Substitutions in a nanobody designed against an ArsR-family regulator

Target, an ArsR-family transcription regulator from Lactobacillaceae (possibly one domain of it): MVSSEEALQEFRETIPIFEVLADERRQQIMIELSQHAQGMTVGELTERMHISQPAVSHQLKTLKERHFVAVEHQGTRNYYRVTFDAPLTQVEHLIHTLKADLELKPYLH

Starting nanobody: EVQLVESGGGLVQAGGSLRLSCVASGITLSGGLLAWYRQPPGNERDWVATIYRDSTSYADSVKGRFTVSRDNAKNTLYLQMNSLEPEDTATYYCWDQRNNIWGQGTLVTVSS

Predicted complex (target, then binder):
Amino acid sequence: MVSSEEALQEFRETIPIFEVLADERRQQIMIELSQHAQGMTVGELTERMHISQPAVSHQLKTLKERHFVAVEHQGTRNYYRVTFDAPLTQVEHLIHTLKADLELKPYLH
Amino acid sequence: EVQLVESGGGLVQAGGSLRLSCVASGITLSGGLLAWYRQPPGNERDWVATIYRDSTSYADSVKGRFTVSRDNAKNTLYLQMNSLEPEDTATYYCWDQRNNIWGQGTLVTVSS
Repeated sequence: MVSSEEALQEFRETIPIFEVLADERRQQIMIELSQHAQGMTVGELTERMHISQPAVSHQLKTLKERHFVAVEHQGTRNYYRVTFDAPLTQVEHLIHTLKADLELKPYLH
Repeated sequence: EVQLVESGGGLVQAGGSLRLSCVASGITLSGGLLAWYRQPPGNERDWVATIYRDSTSYADSVKGRFTVSRDNAKNTLYLQMNSLEPEDTATYYCWDQRNNIWGQGTLVTVSS
């Protein structure tokens, strides 16, 4: 059984993941990248967005540093693609914890 | 000072095995997300494996061959690498998400 204190602690540990995902620009970048399995360049992303290329590049740097995207070098170009691997592991664990905690509080109708 | 130190890299024949270690000093590794990344020659770092609490995950290219684990008593993260292939050649880094720190890396070379 997972205690409410343990569940709260895990919520707090997961806050940095949610802070990355709470930005509309980063959300749009993640969605655009998820639709292009081969990845996208900064220029290609900028064509899809309503912000400047320097702003797109800045958001990609944040996403890369937080391990939400990866970059592949092909010739002279950098292709970005989504990678949810580290953040997904943590979010999936949180969901598992929350489901276990909710099973201690049955519904009454 | 907080440090992560990787070890266990080296030269190994294809099909062989290695066990990498990442020892932390100045912090306790428990409670945080820990990961292994690798940097192939001429490329940027690529994700390999993650451990968070009792959950693990792996890149598709290493599933079934690599196992991530930790020993809280030794404050150490491990990567057991089996059935090594030449494409596994890279510098391997451990990463502690909570403190956003990396080790200096350990080189793994897999010869054919």

The modelled site combined a polar helical surface with a neighbouring strand and loop region. The nanobody's CDRs met target E10, E13, A86, T89, Q90 and H93, while its framework reached target K64, H67, H73, R81 and D85. Residues are numbered sequentially along each chain, not by an antibody scheme. All structures and binding outcomes here were predicted by computer, and none was measured. Each mutant was built on and compared with the working design, the best one so far.

The first mutant was T50P/S57L, in CDR2. T50 had packed against target T89, and S57 had hydrogen-bonded to it. The model suggested that the pair lowered affinity, and it gave no reliable pose. Proline restricts the backbone and leucine has no hydroxyl to offer, but the two effects could not be separated.

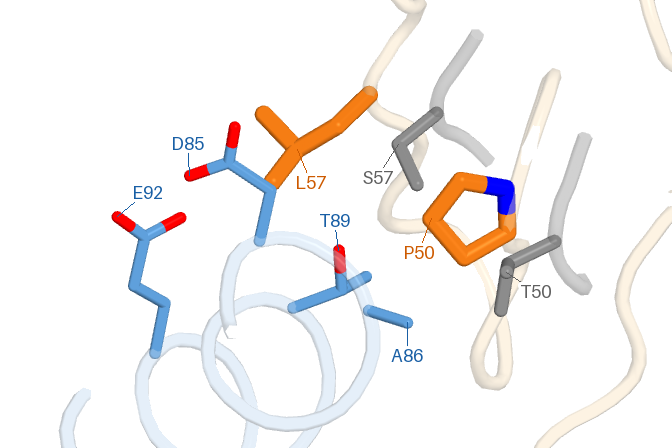
T50P/S57L beside target D85, A86, T89 and E92, with old side chains in gray, new ones in orange and target residues in blue. In every panel, a dashed line is a polar contact in that particular model; the text follows the consensus of the predictions, so the two can differ.

R98I changed a CDR3 arginine that only grazed target E13. In short, the prediction was worse binding. The complex could not be placed with confidence. A positive charge near this acidic helix may have mattered more than the faint contact implied.

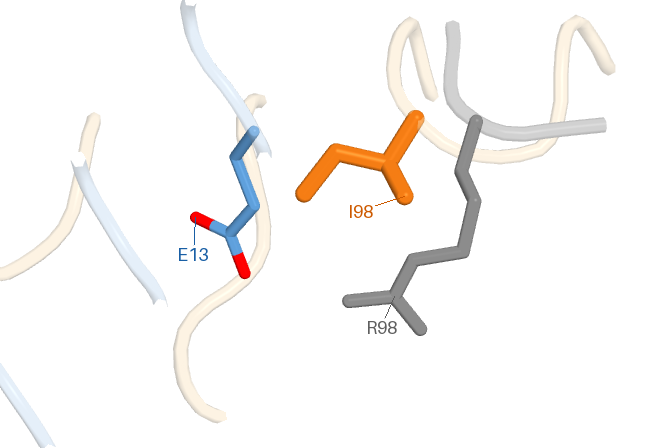
R98I beside target E13.

Q97N shortened a CDR3 side chain that hydrogen-bonded to target Q90. It seemed to hurt predicted binding, and no dependable pose emerged. Asparagine keeps the amide but is one carbon shorter, so it may have fallen short of its partner.

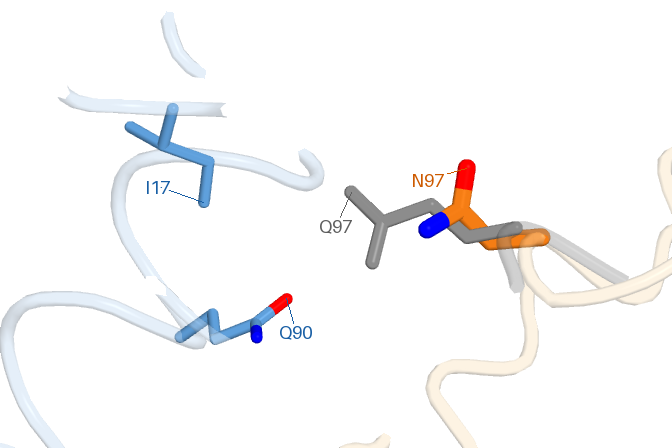
Q97N beside target I17 and Q90.

Y52D replaced a CDR2 tyrosine that lay against target E10, Q90 and H93 and hydrogen-bonded to E13. The model put affinity lower than before and left the pose uncertain. Aspartate probably gave up too much packing surface while bringing a negative charge toward the target's glutamates.

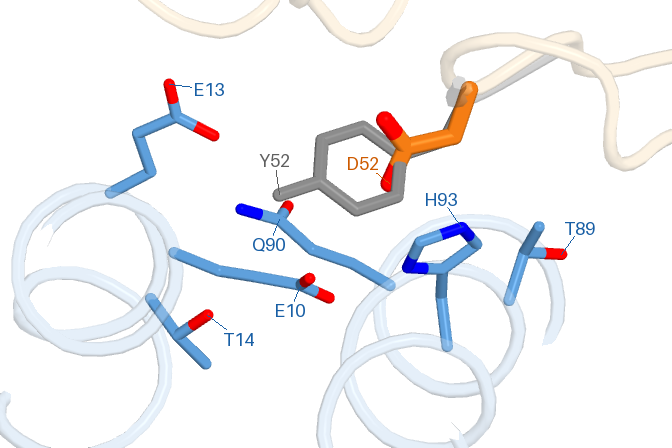
Y52D laid onto the earlier design's pose, near target E10, E13, Q90 and H93.

Y52L put leucine in place of the same tyrosine. The short version was likely no change in binding, and the starting design stayed in place. The pose shifted, with L52 still against target Q90 and H93 but no longer reaching E10 or E13. Nanobody R53 and D54 also lost contacts, while framework N43 gained packing and a backbone hydrogen bond at target H73. A bulky nonpolar side chain apparently sufficed, perhaps helped by that framework gain.

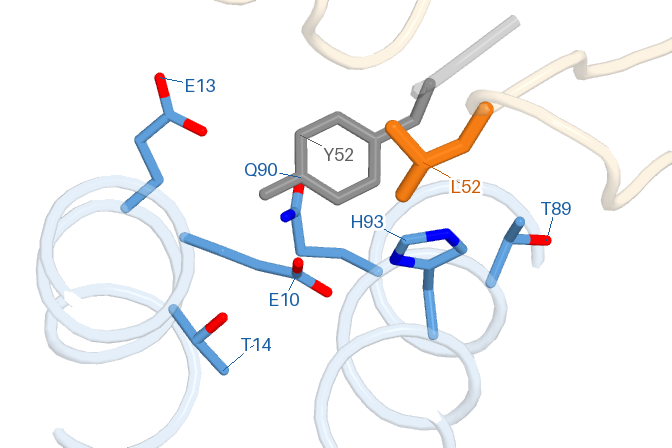
Y52L near target E10, E13, Q90 and H93.

Y52V/R53T changed that tyrosine together with its neighbour R53, which packed on target E10 and H93 and formed salt bridges with E10 and E13. The pair appeared to weaken binding in the model, with no trustworthy pose. Shrinking both side chains plausibly left too little to cover the helices, though neither could be blamed alone.

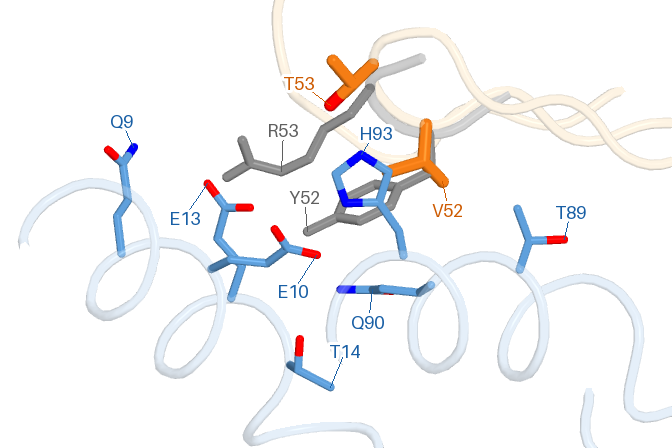
Y52V/R53T laid onto the earlier design's pose, near target E10, E13, Q90 and H93.

T50M/D54N altered the CDR2 threonine resting on target T89 and the aspartate that hydrogen-bonded to target H93. Modelled affinity fell, and the binding mode was unresolved. Methionine may have been too long, or asparagine a poorer partner for the histidine.

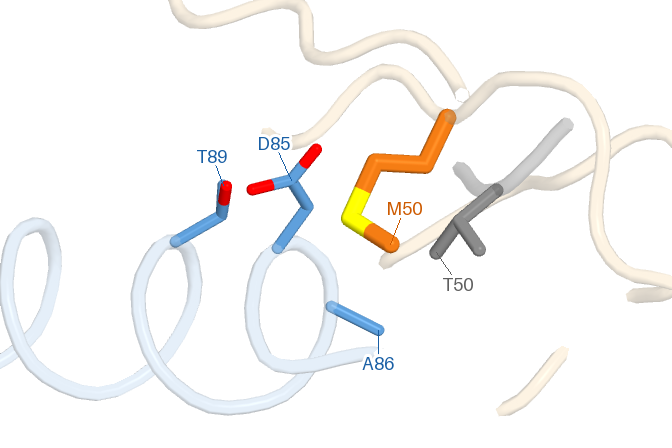
T50M beside target D85, A86 and T89.

Y52H/W95Y exchanged two rings: Y52, lying between target E10, Q90 and H93, and CDR3 W95, which packed on target H67. The forecast was worse binding, without a credible pose. Both replacements were smaller, so packing could have suffered at either site.

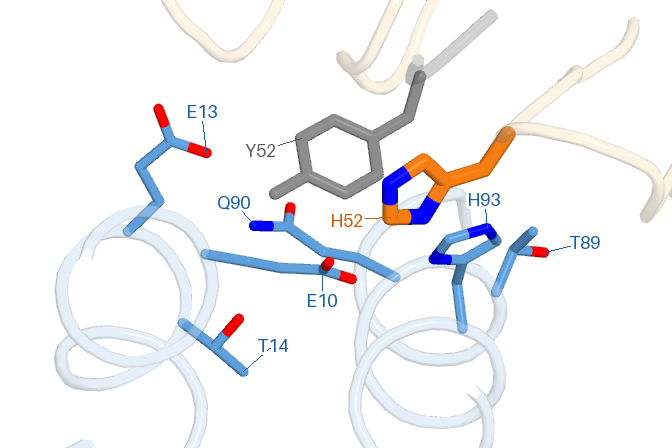
Y52H near target E10, E13, Q90 and H93.

G31D added an acidic side chain in CDR1, where glycine had just brushed target E13. It seemed not to matter for predicted binding and was not kept. D31 made no consistent contact with the target, suggesting that the position lay at the rim of the interface.

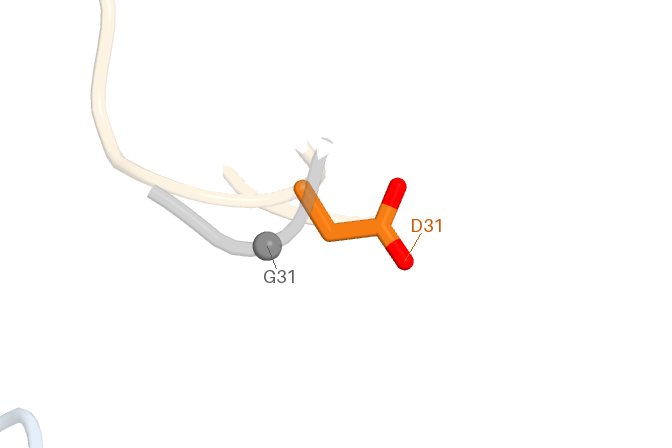
G31D, with no target residue close enough to be drawn.

R53W replaced the arginine that packed on target E10 and H93 and paired with the charges of E10 and E13. The model suggested higher affinity, and this mutant became the working design. W53 packed on H93 alone, the salt bridges were gone, and nanobody Y52 lost its hydrogen bond to E13. The contacts did not readily explain the gain, although a broad ring against histidine may be worth more than solvent-exposed ion pairs.

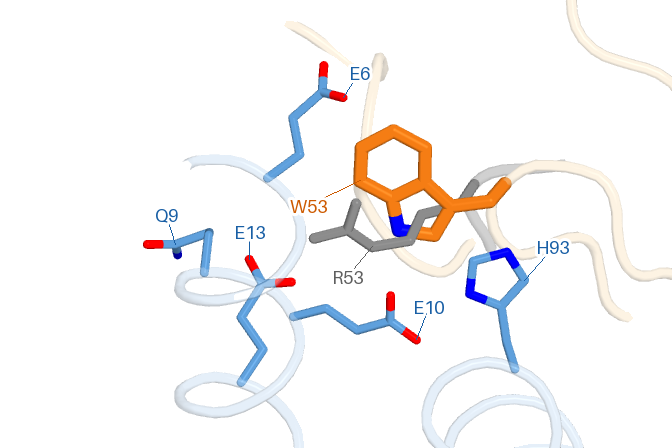
R53W near target E6, E10, E13 and H93.

L33Q/R98K changed CDR1 L33, which packed on target A86 and Q90, and R98, which by then formed a salt bridge with target E13. The predicted result was much worse binding, and no pose could be trusted. Glutamine made a nonpolar contact polar, while lysine kept the charge but lost arginine's reach and hydrogen-bonding geometry. Either might have been responsible.

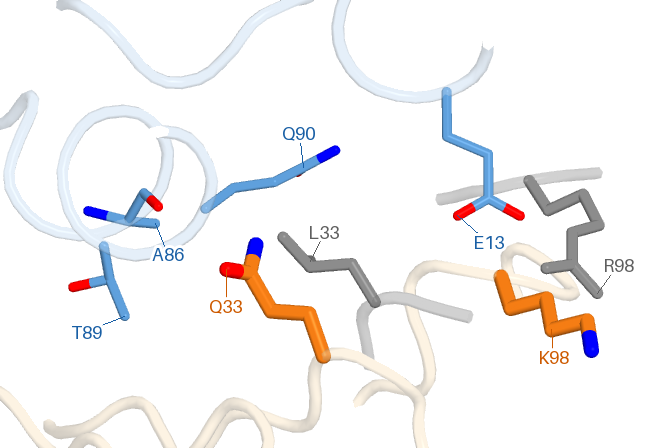
L33Q/R98K near target E13, A86, T89 and Q90.

T50I replaced the threonine that now sat against target A86 and T89. It seemed to help predicted binding greatly and was carried forward alongside R53W. I50 packed on target D85 and A86. Nanobody Y52 gained packing on T89, W53 reached target V2, and S57 hydrogen-bonded to D85. In exchange, Y37 lost packing on target H67, Y52 left E10, and D54 lost its bond to H93. Isoleucine keeps threonine's branched shape and adds nonpolar bulk, which probably suited the surface at A86. Proline and methionine, tried only in pairs, lack that shape.

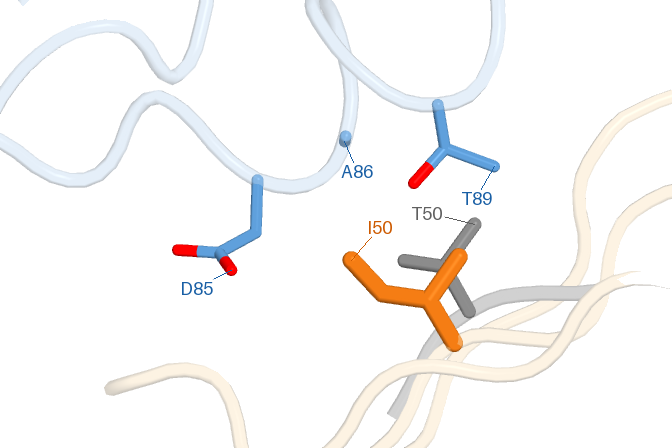
T50I beside target D85, A86 and T89.

Y52S removed the ring that now packed on target T89, Q90 and H93. The model left affinity below that of the working design. S52 touched and hydrogen-bonded to H93 in a shifted pose. Nanobody L33 moved from target A86 to T89 and H93, and N43 lost the contacts it had by then made with target E72 and H73. The new hydrogen bonds apparently could not make up for the missing bulk.

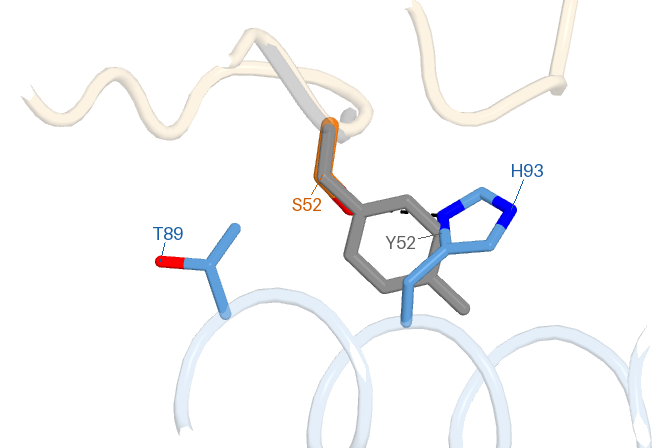
Y52S beside target T89 and H93, with the old binder laid onto the new pose.

S57G/R98S removed the hydroxyl bonded to target D85 and the charge paired with target E13. In brief, binding was likely much worse, and the model settled on no pose. Losing polar anchors on separate helices was a plausible cause, though their shares were unknown.

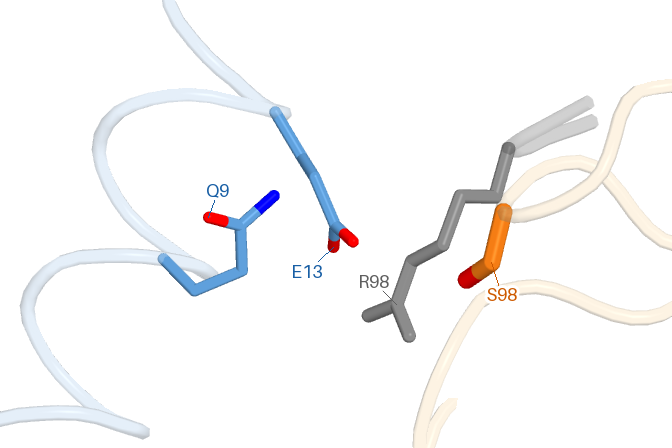
R98S beside target Q9 and E13.

Y52H, this time alone, replaced the tyrosine lying on target T89, Q90 and H93. It appeared to hurt predicted binding severely and produced no reliable pose. Given that leucine had been tolerated earlier, the position seemed to need a large, mostly nonpolar side chain rather than simply a ring. The contacts did not explain why histidine cost more than serine.

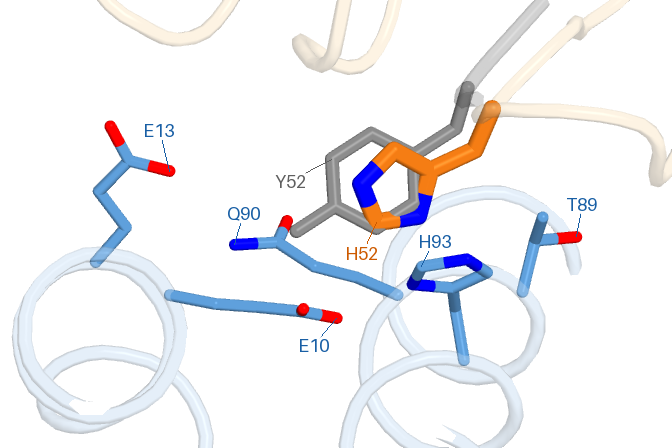
Y52H near target E10, E13, T89, Q90 and H93.

G31N/S55W changed G31, which had no stable target contact, and CDR2 S55, which only skimmed target T89. The model suggested higher affinity, and both substitutions were kept. W55 spread across target T89, E92, H93 and H96, whereas N31 merely grazed target E6. Nanobody I50 traded D85 for T89, Y52 regained its hydrogen bond to E13, and W53 packed on E10. The tryptophan's coverage of the helix was the likelier cause, but neither substitution was tested alone.

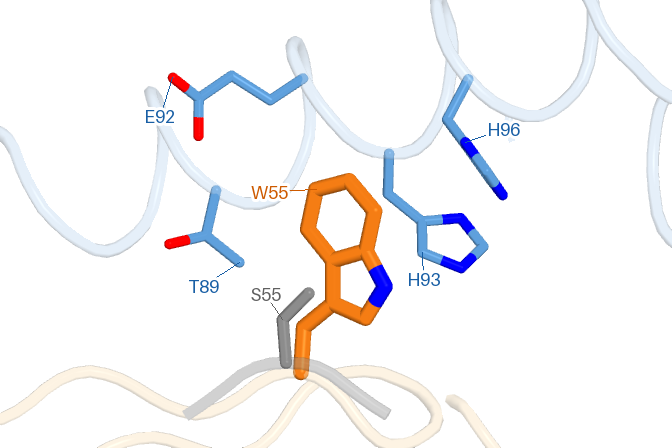
S55W beside target T89, E92, H93 and H96.

The best design overall carried G31N/T50I/R53W/S55W. It had a confidently modelled interface and was predicted to bind far better than the start.

Final nanobody: EVQLVESGGGLVQAGGSLRLSCVASGITLSNGLLAWYRQPPGNERDWVAIIYWDWTSYADSVKGRFTVSRDNAKNTLYLQMNSLEPEDTATYYCWDQRNNIWGQGTLVTVSS

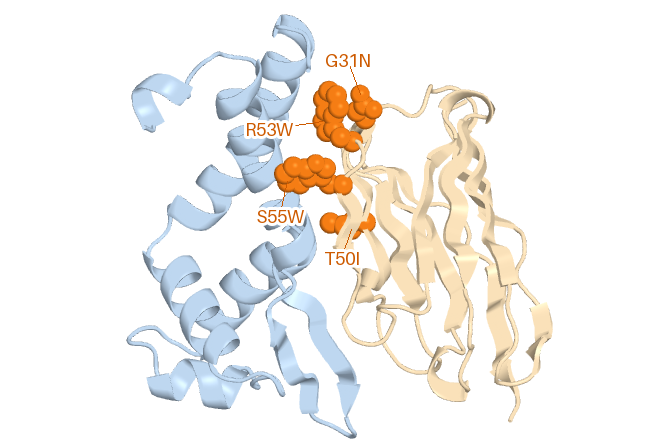
The whole final complex, with the target in pale blue, the nanobody in pale orange and side chains that differ from the start as orange spheres.

Taken together, the predictions favored large, mostly nonpolar side chains over the target helix from D85 to H96. That meant branched isoleucine at nanobody position 50 against A86 and T89, tyrosine at 52 over T89, Q90 and H93, and tryptophan at 53 between H93 and E10. Tryptophan at 55, reaching E92 and H96, was also favored, though only as part of a pair.

Around that patch, they favored keeping nanobody Q97 for target Q90 and R98 for target E13. L33 on target A86, S57 on D85 and W95 on H67 also looked worth keeping, on the weaker evidence of double mutants. The framework contacts persisted but were never tested by substitution, including Y37 and W102 on target H67, E44 on K64 and H73, and D46 on R81. The changes to avoid were small, polar or acidic residues at 52, a shorter amide at 97, and loss of the arginine at 98.